The target is a type II toxin-antitoxin system toxin of the RelE/ParE family, from a Microbacteriaceae bacterium. Toxins of this family are normally held in check by a partner antitoxin protein. The binder is a nanobody, a single antibody domain that meets its target mainly through three loops, CDR1, CDR2 and CDR3. The structures are computed, and each reported effect comes from a structure prediction model's score for the interface, not from a measurement.

Target sequence: MLDSPEWTLEWSLKADRQIRKLDKSVVQRVLRKLEWLKQNPNPRELLTELKDNWAGCYRLRIQEYRVILEILEGTHTLLVLEVGHRKDIYSDQ

Starting nanobody sequence: QVQLQESGGGLVQAGGSLRLSCAASGNIFLSNEMGWYRQAPGKEREFVASIVGKRYTDYADSVKGRFTISRDNAKNTVYLQMNSLKPEDTAVYYCAVYRSLLFADLDENFYWGQGTQVTVSS

Predicted structure:
Amino acid sequence: MLDSPEWTLEWSLKADRQIRKLDKSVVQRVLRKLEWLKQNPNPRELLTELKDNWAGCYRLRIQEYRVILEILEGTHTLLVLEVGHRKDIYSDQ
Amino acid sequence: QVQLQESGGGLVQAGGSLRLSCAASGNIFLSNEMGWYRQAPGKEREFVASIVGKRYTDYADSVKGRFTISRDNAKNTVYLQMNSLKPEDTAVYYCAVYRSLLFADLDENFYWGQGTQVTVSS
């Protein structure tokens, strides 16, 4: 079995507050997708790299919802910075 | 247990600058959010600024453009550069570390320092 260790999932305060405001069904879909992502040895390949004000961050799409995260290689950590509806995330520039 | 020690507070005239520092004991990682909060006499503690990850920062509207948060991960230290200070900025400033695993009670995820007094005279 040739597997790398799972990535650790961590959350910013803002992301924690945001996910608590989402409907339960949306939260479940987001968490399932993040679980899938953290099990992939190369999560960067499954993400969209962001530019400009969000340079160095990545986006995961879940239907009309988005997760913005950083990849912290040194601690093998996926850090969720924001989670929300695509209109809310894009309006925060 | 994480211990936080603030320094750099003091008395300054309006328009002046101060730089606060907060040294953390123990292991602090980029995924651990560090921030500054403040409390004026008779008021509730309020958010000032935070930093998490490489450079993801957030600021209260009242301090945007005047205050800058930064961190030195090698020293386990977070800084708050406060420029263009106003009498309204007078408060005890607290350093905090936040770690979340999606707990239901957000208050339990904070570790607080002792605070440092900032007084801005007119």
């Amino acid at each position: 079995m040739l597997d790398s260790p799972e990535w650790t999932l961590e959350w910013s305060l803002k992301a924690d507050r945001q996910i608590r405001k989402l409907d339960k069904s949306v939260v479940q879909r987001v968490l399932r997708k993040l679980e899938w992502l953290k099990q992939n040895p190369n999560p960067r390949e499954l993400l969209t790299e962001l530019k400009d004000n969000w340079a160095g961050c990545y986006r995961l799409r879940i239907q009309e919802y988005r997760v913005i995260l950083e990849i912290l290689e040194g601690t093998h950590t996926l850090l969720v910075l924001e989670v929300g509806h695509r209109k809310d995330i894009y309006s925060d520039q | 247990q994480v211990q936080l020690q603030e320094s750099g507070g003091g008395l300054v005239q309006a328009g002046g600058s101060l730089r606060l520092s907060c040294a953390a004991s123990g292991n602090i990682f980029l995924s651990n959010e560090m921030g500054w909060y403040r409390q004026a006499p008779g008021k509730e503690r309020e958010f000032v600024a935070s930093i998490v990850g490489k450079r993801y920062t957030d600021y209260a509207d009242s301090v945007k453009g005047r205050f800058t948060i930064s961190r030195d991960n090698a020293k386990n230290t977070v800084y708050l550069q406060m420029n263009s200070l106003k009498p309204e900025d007078t408060a005890v400033y607290y350093c905090a570390v936040y770690r979340s695993l999606l707990f239901a009670d957000l208050d339990e995820n904070f570790y607080w320092g002792q605070g440092t007094q900032v007084t801005v005279s007119s």

Residues are numbered sequentially along each chain, not by an antibody scheme. In the starting model, the nanobody sits over a target surface made of strands, loops and one helix. CDR1 places L30 against target L72 and S31 against target E10, while the E33 side chain hydrogen-bonds to the backbone of target L13. In CDR2, V52 rests on target L79, K54 lies along target E70 and L72 and bonds to E70 through its own backbone, and Y56 contacts target W54 and L81 and hydrogen-bonds to target E82. CDR3 covers the helix and the strand beside it: Y98 and S100 both hydrogen-bond to target D16, L102 meets target W11, the backbone of A104 bonds to target R20, L106 lies against target D16 and R20, and F110 touches target L13. Each candidate below changes one residue of the template, which is the best design so far and at first the starting design.

The first candidate carries V52H, in CDR2, and is expected to be a much weaker binder than the template. V52 is a small hydrophobic residue lying against target L79, and the histidine that replaces it cannot be placed with confidence. Histidine is larger and more polar than valine, which probably suits the leucine surface less well. The template keeps V52.

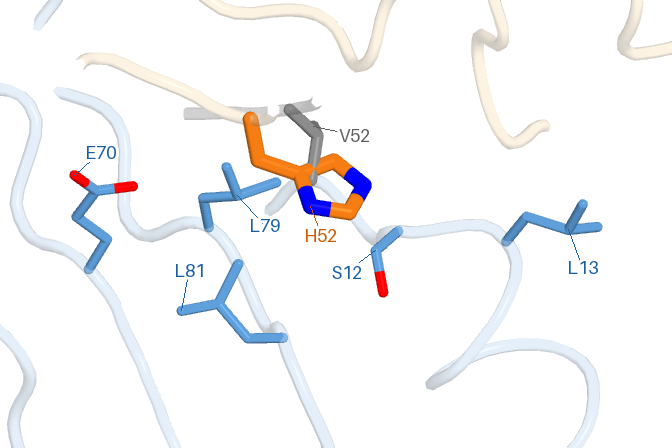
Close-up of V52H, with the old side chain in gray, the new one in orange and target residues S12, L13, E70, L79 and L81 in blue. Only one of the repeated predictions is pictured each time, with dashes for its possible hydrogen bonds; the discussion ignores those that don't recur across predictions.

F29N, in CDR1, is the edit in the next candidate, and its predicted affinity is essentially unchanged. In the template, F29 only grazes target T75, at the edge of the interface. The asparagine makes a steadier contact with the same threonine, a pairing of two polar residues, yet this brings no predicted benefit. One small contact at the rim probably counts for little. The edit is not carried forward.

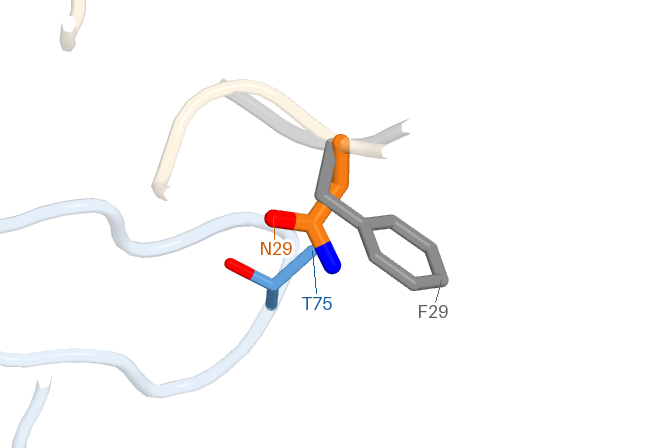
Close-up of F29N, with target residue T75 drawn.

The following candidate returns to position 52 with V52W. Predicted affinity is far lower than the template's. Tryptophan is hydrophobic, as valine is, so polarity cannot be the whole explanation at this position. It is also much bulkier, and the model finds no dependable placement for it where V52 had rested on target L79. Size is the likelier problem here, and the valine stays.

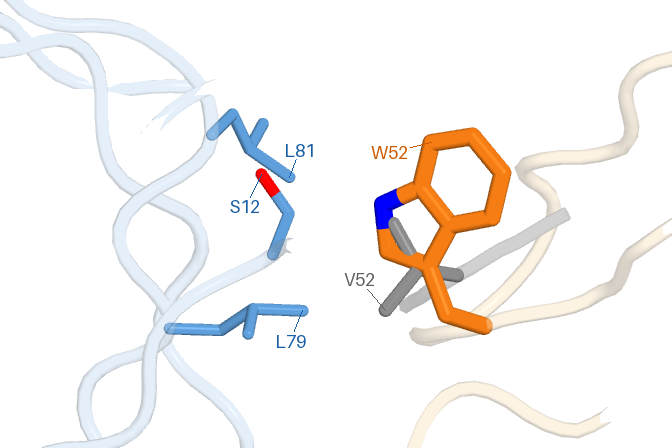
Close-up of V52W, with target residues S12, L79 and L81 drawn.

In CDR3, F103D gives a candidate that is expected to be a weaker binder. F103 makes only slight contact with target R20, and the aspartate makes no steady contact with the target at all. An acidic residue near an arginine might seem a natural match, but no salt bridge appears in the model. The contacts are too sparse to explain the predicted loss, and F103 is retained.

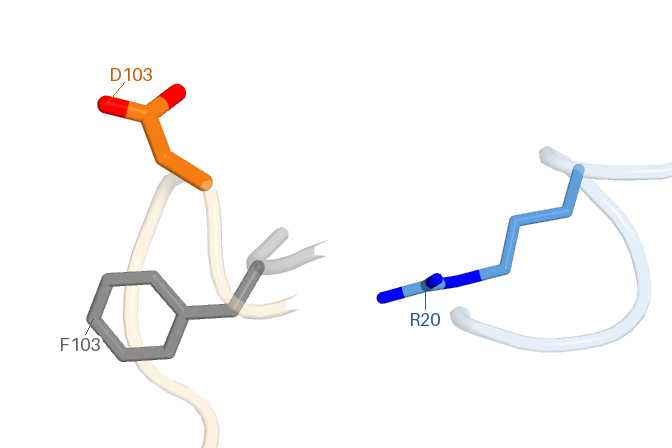
Close-up of F103D, with target residue R20 drawn.

V52Q puts a polar amide at position 52, and this candidate too has a lower predicted affinity, though the drop is smaller than with histidine or tryptophan. The glutamine is well placed: it keeps the contact with target L79 and adds one with target S12. Nearby, the K54 side chain gains a hydrogen bond to the backbone of target I71, the backbone of R55 gains one to target E70, and L106 reaches target L13. These additions do not rescue the design. All three replacements tried here are larger than valine, so the site seems to favor a compact hydrophobic side chain. The template is unchanged.

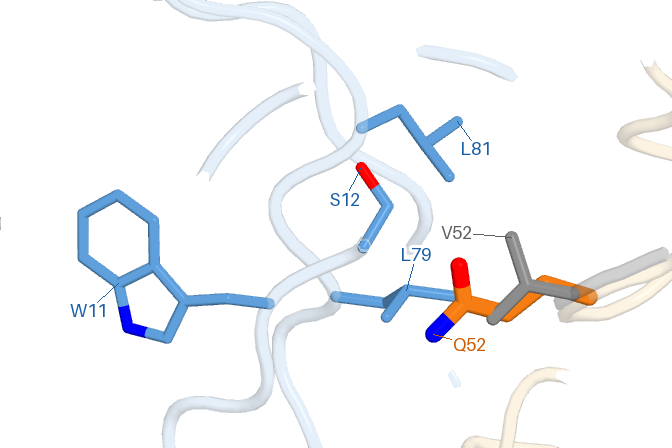
Close-up of V52Q, with target residues W11, S12, L79 and L81 drawn.

Next to that valine, G53T is the edit in the next candidate, which is expected to be a much weaker binder. G53 barely meets target E70 and L79. The threonine does form a hydrogen bond to target E70 and rests against it, and elsewhere F103 comes into contact with target L31. In exchange, L30 loses target L72, and K54 loses both its backbone bond to target E70 and its contact with target L72. A side chain where glycine had none probably disturbs these neighbors, and one new bond does not make up for it. G53 remains.

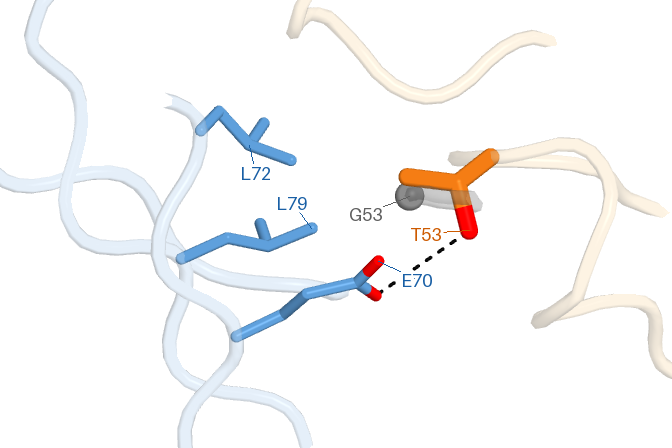
Close-up of G53T, with target residues E70, L72 and L79 drawn.

L101D, in CDR3, produces a candidate with higher predicted affinity than the template. L101 has no steady contact with the target, so no direct contact is given up. With aspartate in place, the backbone of residue 101 hydrogen-bonds to target R20. The S100 side chain exchanges its bond to target D16 for bonds to target E10 and to the backbone of target W11, and L102 now touches target D16. The gain therefore seems to come through the loop as a whole, since the aspartate's own side chain is not seen bonding to the target. L101D is carried forward, and D101 is part of the template from here on.

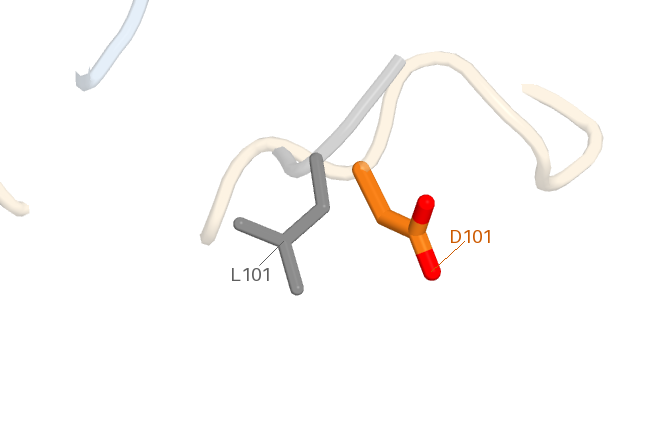
Close-up of L101D, where no target residue lies close enough to be drawn.

The next candidate adds S100N to this template, and it is predicted to bind far less tightly. S100 now bonds to target E10 and to the backbone of target W11, and also rests on W11. The asparagine keeps only the contact with W11. The backbone bond from D101 to target R20 disappears as well, as does a contact between L102 and target I19. Asparagine can also form hydrogen bonds, so its greater size is the likelier reason that it does not replace serine here. S100 stays.

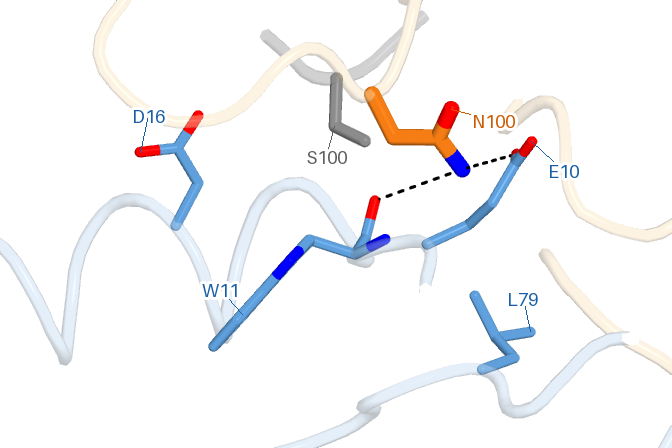
Close-up of S100N, with target residues E10, W11, D16 and L79 drawn.

With A104S, also in CDR3, predicted affinity stays about level. The important contact at this position is a hydrogen bond from the binder's backbone to target R20, and it is present with either residue. L102 loses its contact with target I19, with no clear effect on the prediction. Because the bond does not depend on the side chain, a change as small as alanine to serine would be expected to matter little. The template keeps A104.

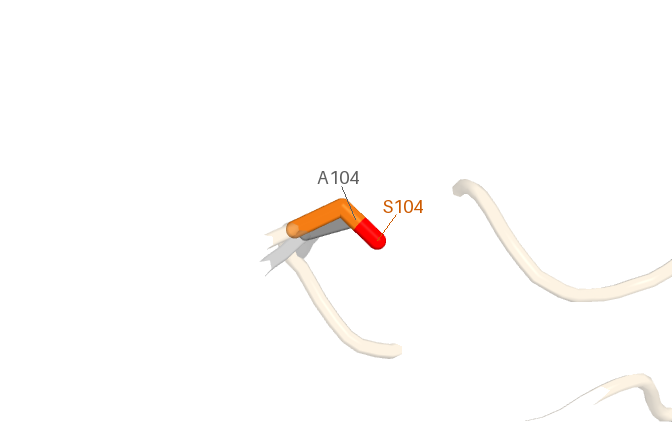
Close-up of A104S, where no target residue lies close enough to be drawn.

L106I, further along CDR3, gives a candidate that is expected to be a stronger binder than the template. L106 lies against target D16 and R20 on the helix. The isoleucine holds both contacts and adds target R17, while L102 again gives up target I19. Leucine and isoleucine are equal in size and both hydrophobic, so the benefit probably comes from the different shape, which lets the side chain cover more of the helix. L106I is carried forward, and the template now contains both D101 and I106.

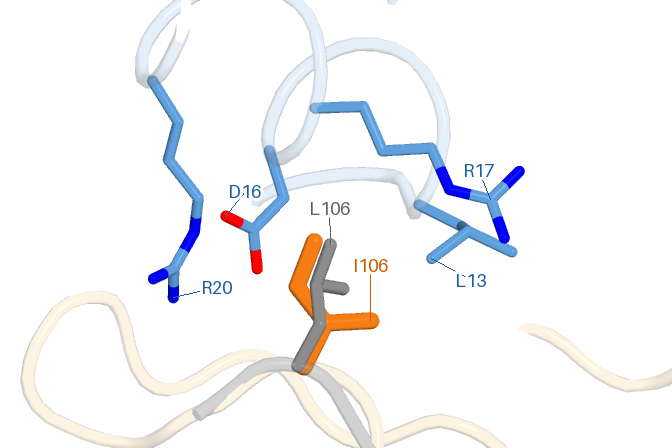
Close-up of L106I, with target residues L13, D16, R17 and R20 drawn.

L102W is tried next, and the candidate is predicted to bind about as well as the template. L102 contacts target W11 and D16, and its backbone bonds to target R20. The tryptophan stays on W11, adds target I19 and L31, and hydrogen-bonds to target D16, but the backbone bond to R20 is gone. S100 also shifts, giving up its bonds to target E10 and to the W11 backbone for one to target D16. Gains and losses appear to cancel, and L102 is kept.

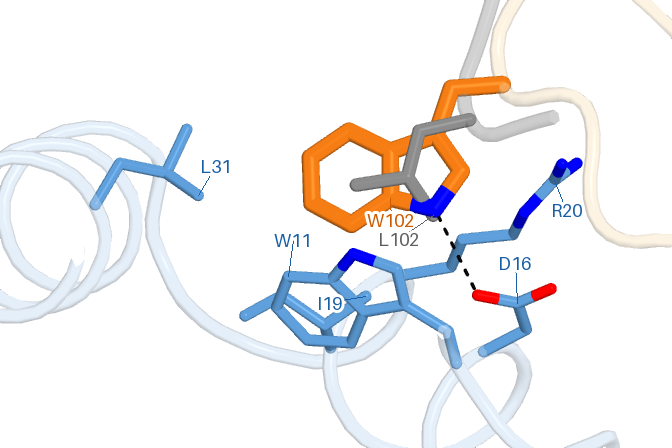
Close-up of L102W, with target residues W11, D16, I19, R20 and L31 drawn.

D105P replaces an acidic residue of CDR3 with a rigid one, and the change in predicted affinity is negligible. D105 only brushes target R20, and the proline does the same. With so little contact before or after, there is little for the edit to alter. D105 stays in the template.

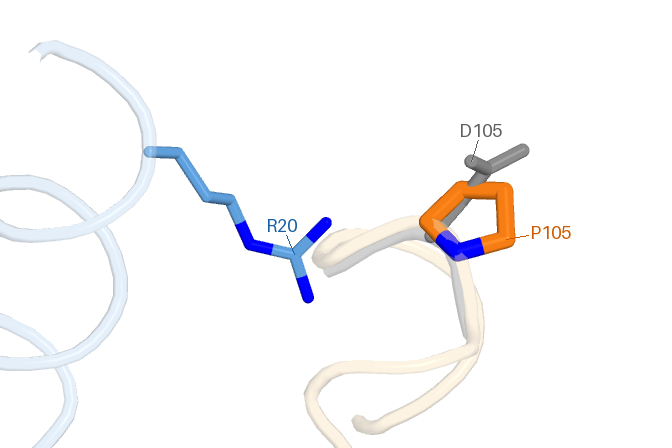
Close-up of D105P, with target residue R20 drawn.

At position 106, the edit I106G yields a candidate expected to be a far weaker binder. I106 covers target D16, R17 and R20. Glycine has no side chain to do this, and no steady contact with the target remains. F29 in CDR1 also loses target T75. The loss of the hydrophobic side chain over the helix is the most likely cause. I106 is retained.

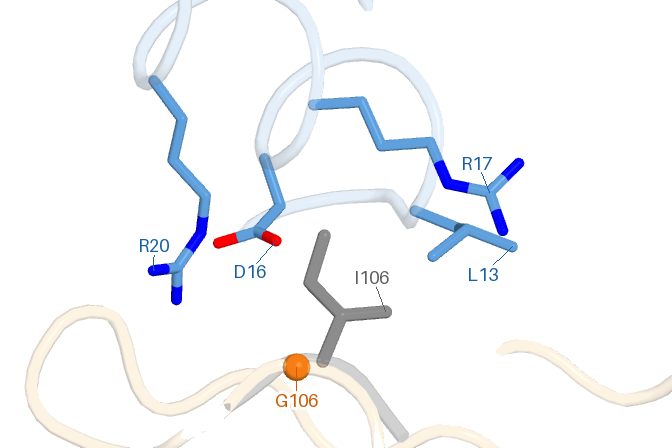
Close-up of I106G, with target residues L13, D16, R17 and R20 drawn.

In CDR1, S31V gives a candidate with lower predicted affinity. S31 sits against target E10. The valine keeps that contact and adds target L72 and T77, while F29 loses target T75. More contact does not mean a better prediction here. One possible reason is that a small polar residue suits the charged E10 better than a hydrophobic one. S31 is kept.

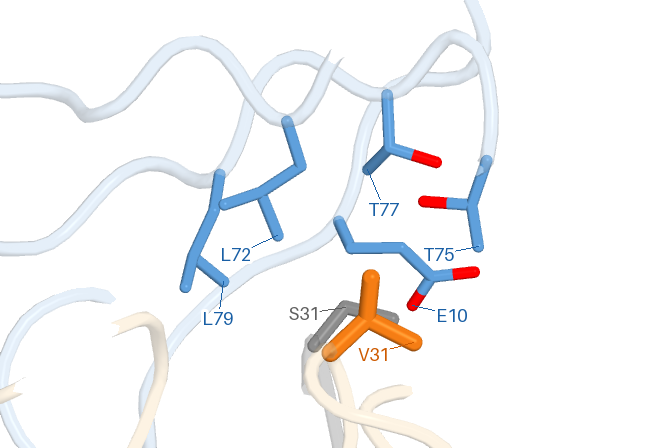
Close-up of S31V, with target residues E10, L72, T75, T77 and L79 drawn.

D105I brings a hydrophobic residue to position 105, and this candidate is predicted to bind on a par with the template. The slight contact between D105 and target R20 fades to nothing steady. Proline and isoleucine differ greatly from aspartate and from each other, yet neither shifts the prediction, which suggests that this side chain contributes little. D105 remains.

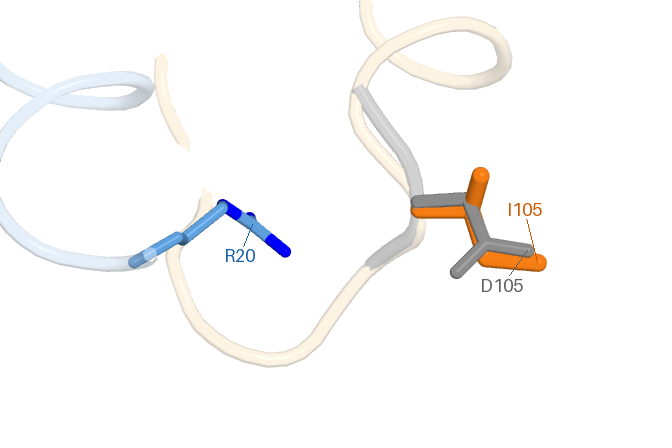
Close-up of D105I, with target residue R20 drawn.

The last candidate carries Y98R, in CDR3, and is expected to be a weaker binder than the template. Y98 rests on target S12, L13 and D16 and hydrogen-bonds to D16. The arginine makes a salt bridge with D16, bonds to the backbone of target W11 and S12, and still touches L13. Meanwhile S100 loses its bonds to target E10 and the W11 backbone, along with its contact with W11. The new charged contacts probably do not repay those losses. Y98 stays.

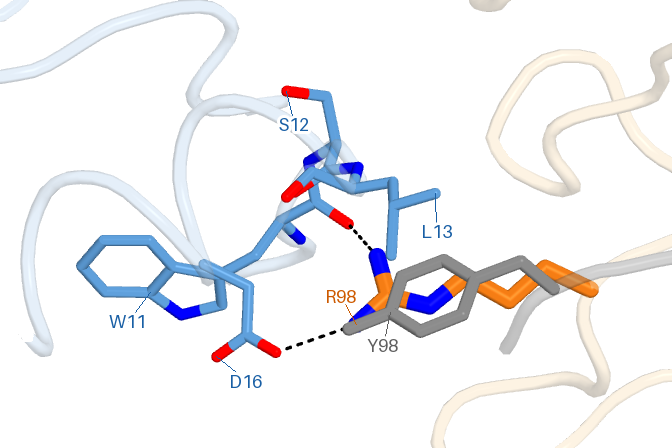
Close-up of Y98R, with target residues W11, S12, L13 and D16 drawn.

The best design is thus the starting nanobody with two edits, L101D and L106I, and its predicted affinity is higher than that of the start. Its interface is modelled with confidence, though whether it binds in reality is unknown.

Final nanobody sequence: QVQLQESGGGLVQAGGSLRLSCAASGNIFLSNEMGWYRQAPGKEREFVASIVGKRYTDYADSVKGRFTISRDNAKNTVYLQMNSLKPEDTAVYYCAVYRSDLFADIDENFYWGQGTQVTVSS

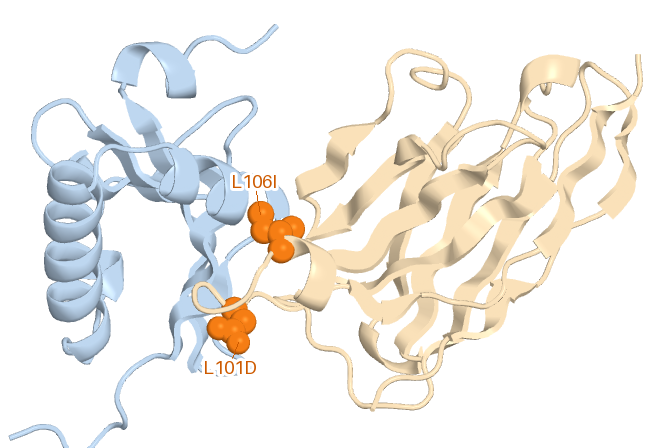
The whole final complex, with the target in pale blue, the binder in pale orange, and the side chains that differ from the start, D101 and I106, as orange spheres.

For this target, the predictions favor a CDR3 that lies closely over the helix residues D16, R17 and R20 and the neighboring W11. Position 106 needs a hydrophobic side chain, with isoleucine preferred to leucine and glycine strongly disfavored. Position 100 favors serine, small and able to hydrogen-bond to target E10 and the W11 backbone; the larger asparagine does badly. Position 98 favors tyrosine over arginine, even though arginine can pair with D16. Aspartate is preferred to leucine at position 101, but its benefit appears alongside rearranged neighbors, so charge alone cannot be credited.

In CDR2, position 52 calls for a compact hydrophobic residue against target L79, since histidine, tryptophan and glutamine are all predicted to be worse. Glycine is preferred at position 53, where threonine costs neighboring contacts. In CDR1, serine is favored over valine at position 31, beside target E10. Phenylalanine is preferred to aspartate at position 103, for reasons the contacts do not show.

Other positions look more forgiving. The edits tried at 29, 102, 104 and 105 leave the prediction about where it was. K54, Y56, E33 and F110 also make contacts in the final model, but none of them was varied, so their importance is untested. The main things to avoid are bulk at positions 52, 53 and 100, and the loss of the hydrophobic side chain at 106. A new bond or a wider contact is also no guarantee of improvement: G53T, S31V and Y98R each gain contacts with the target, and each is predicted to bind less well.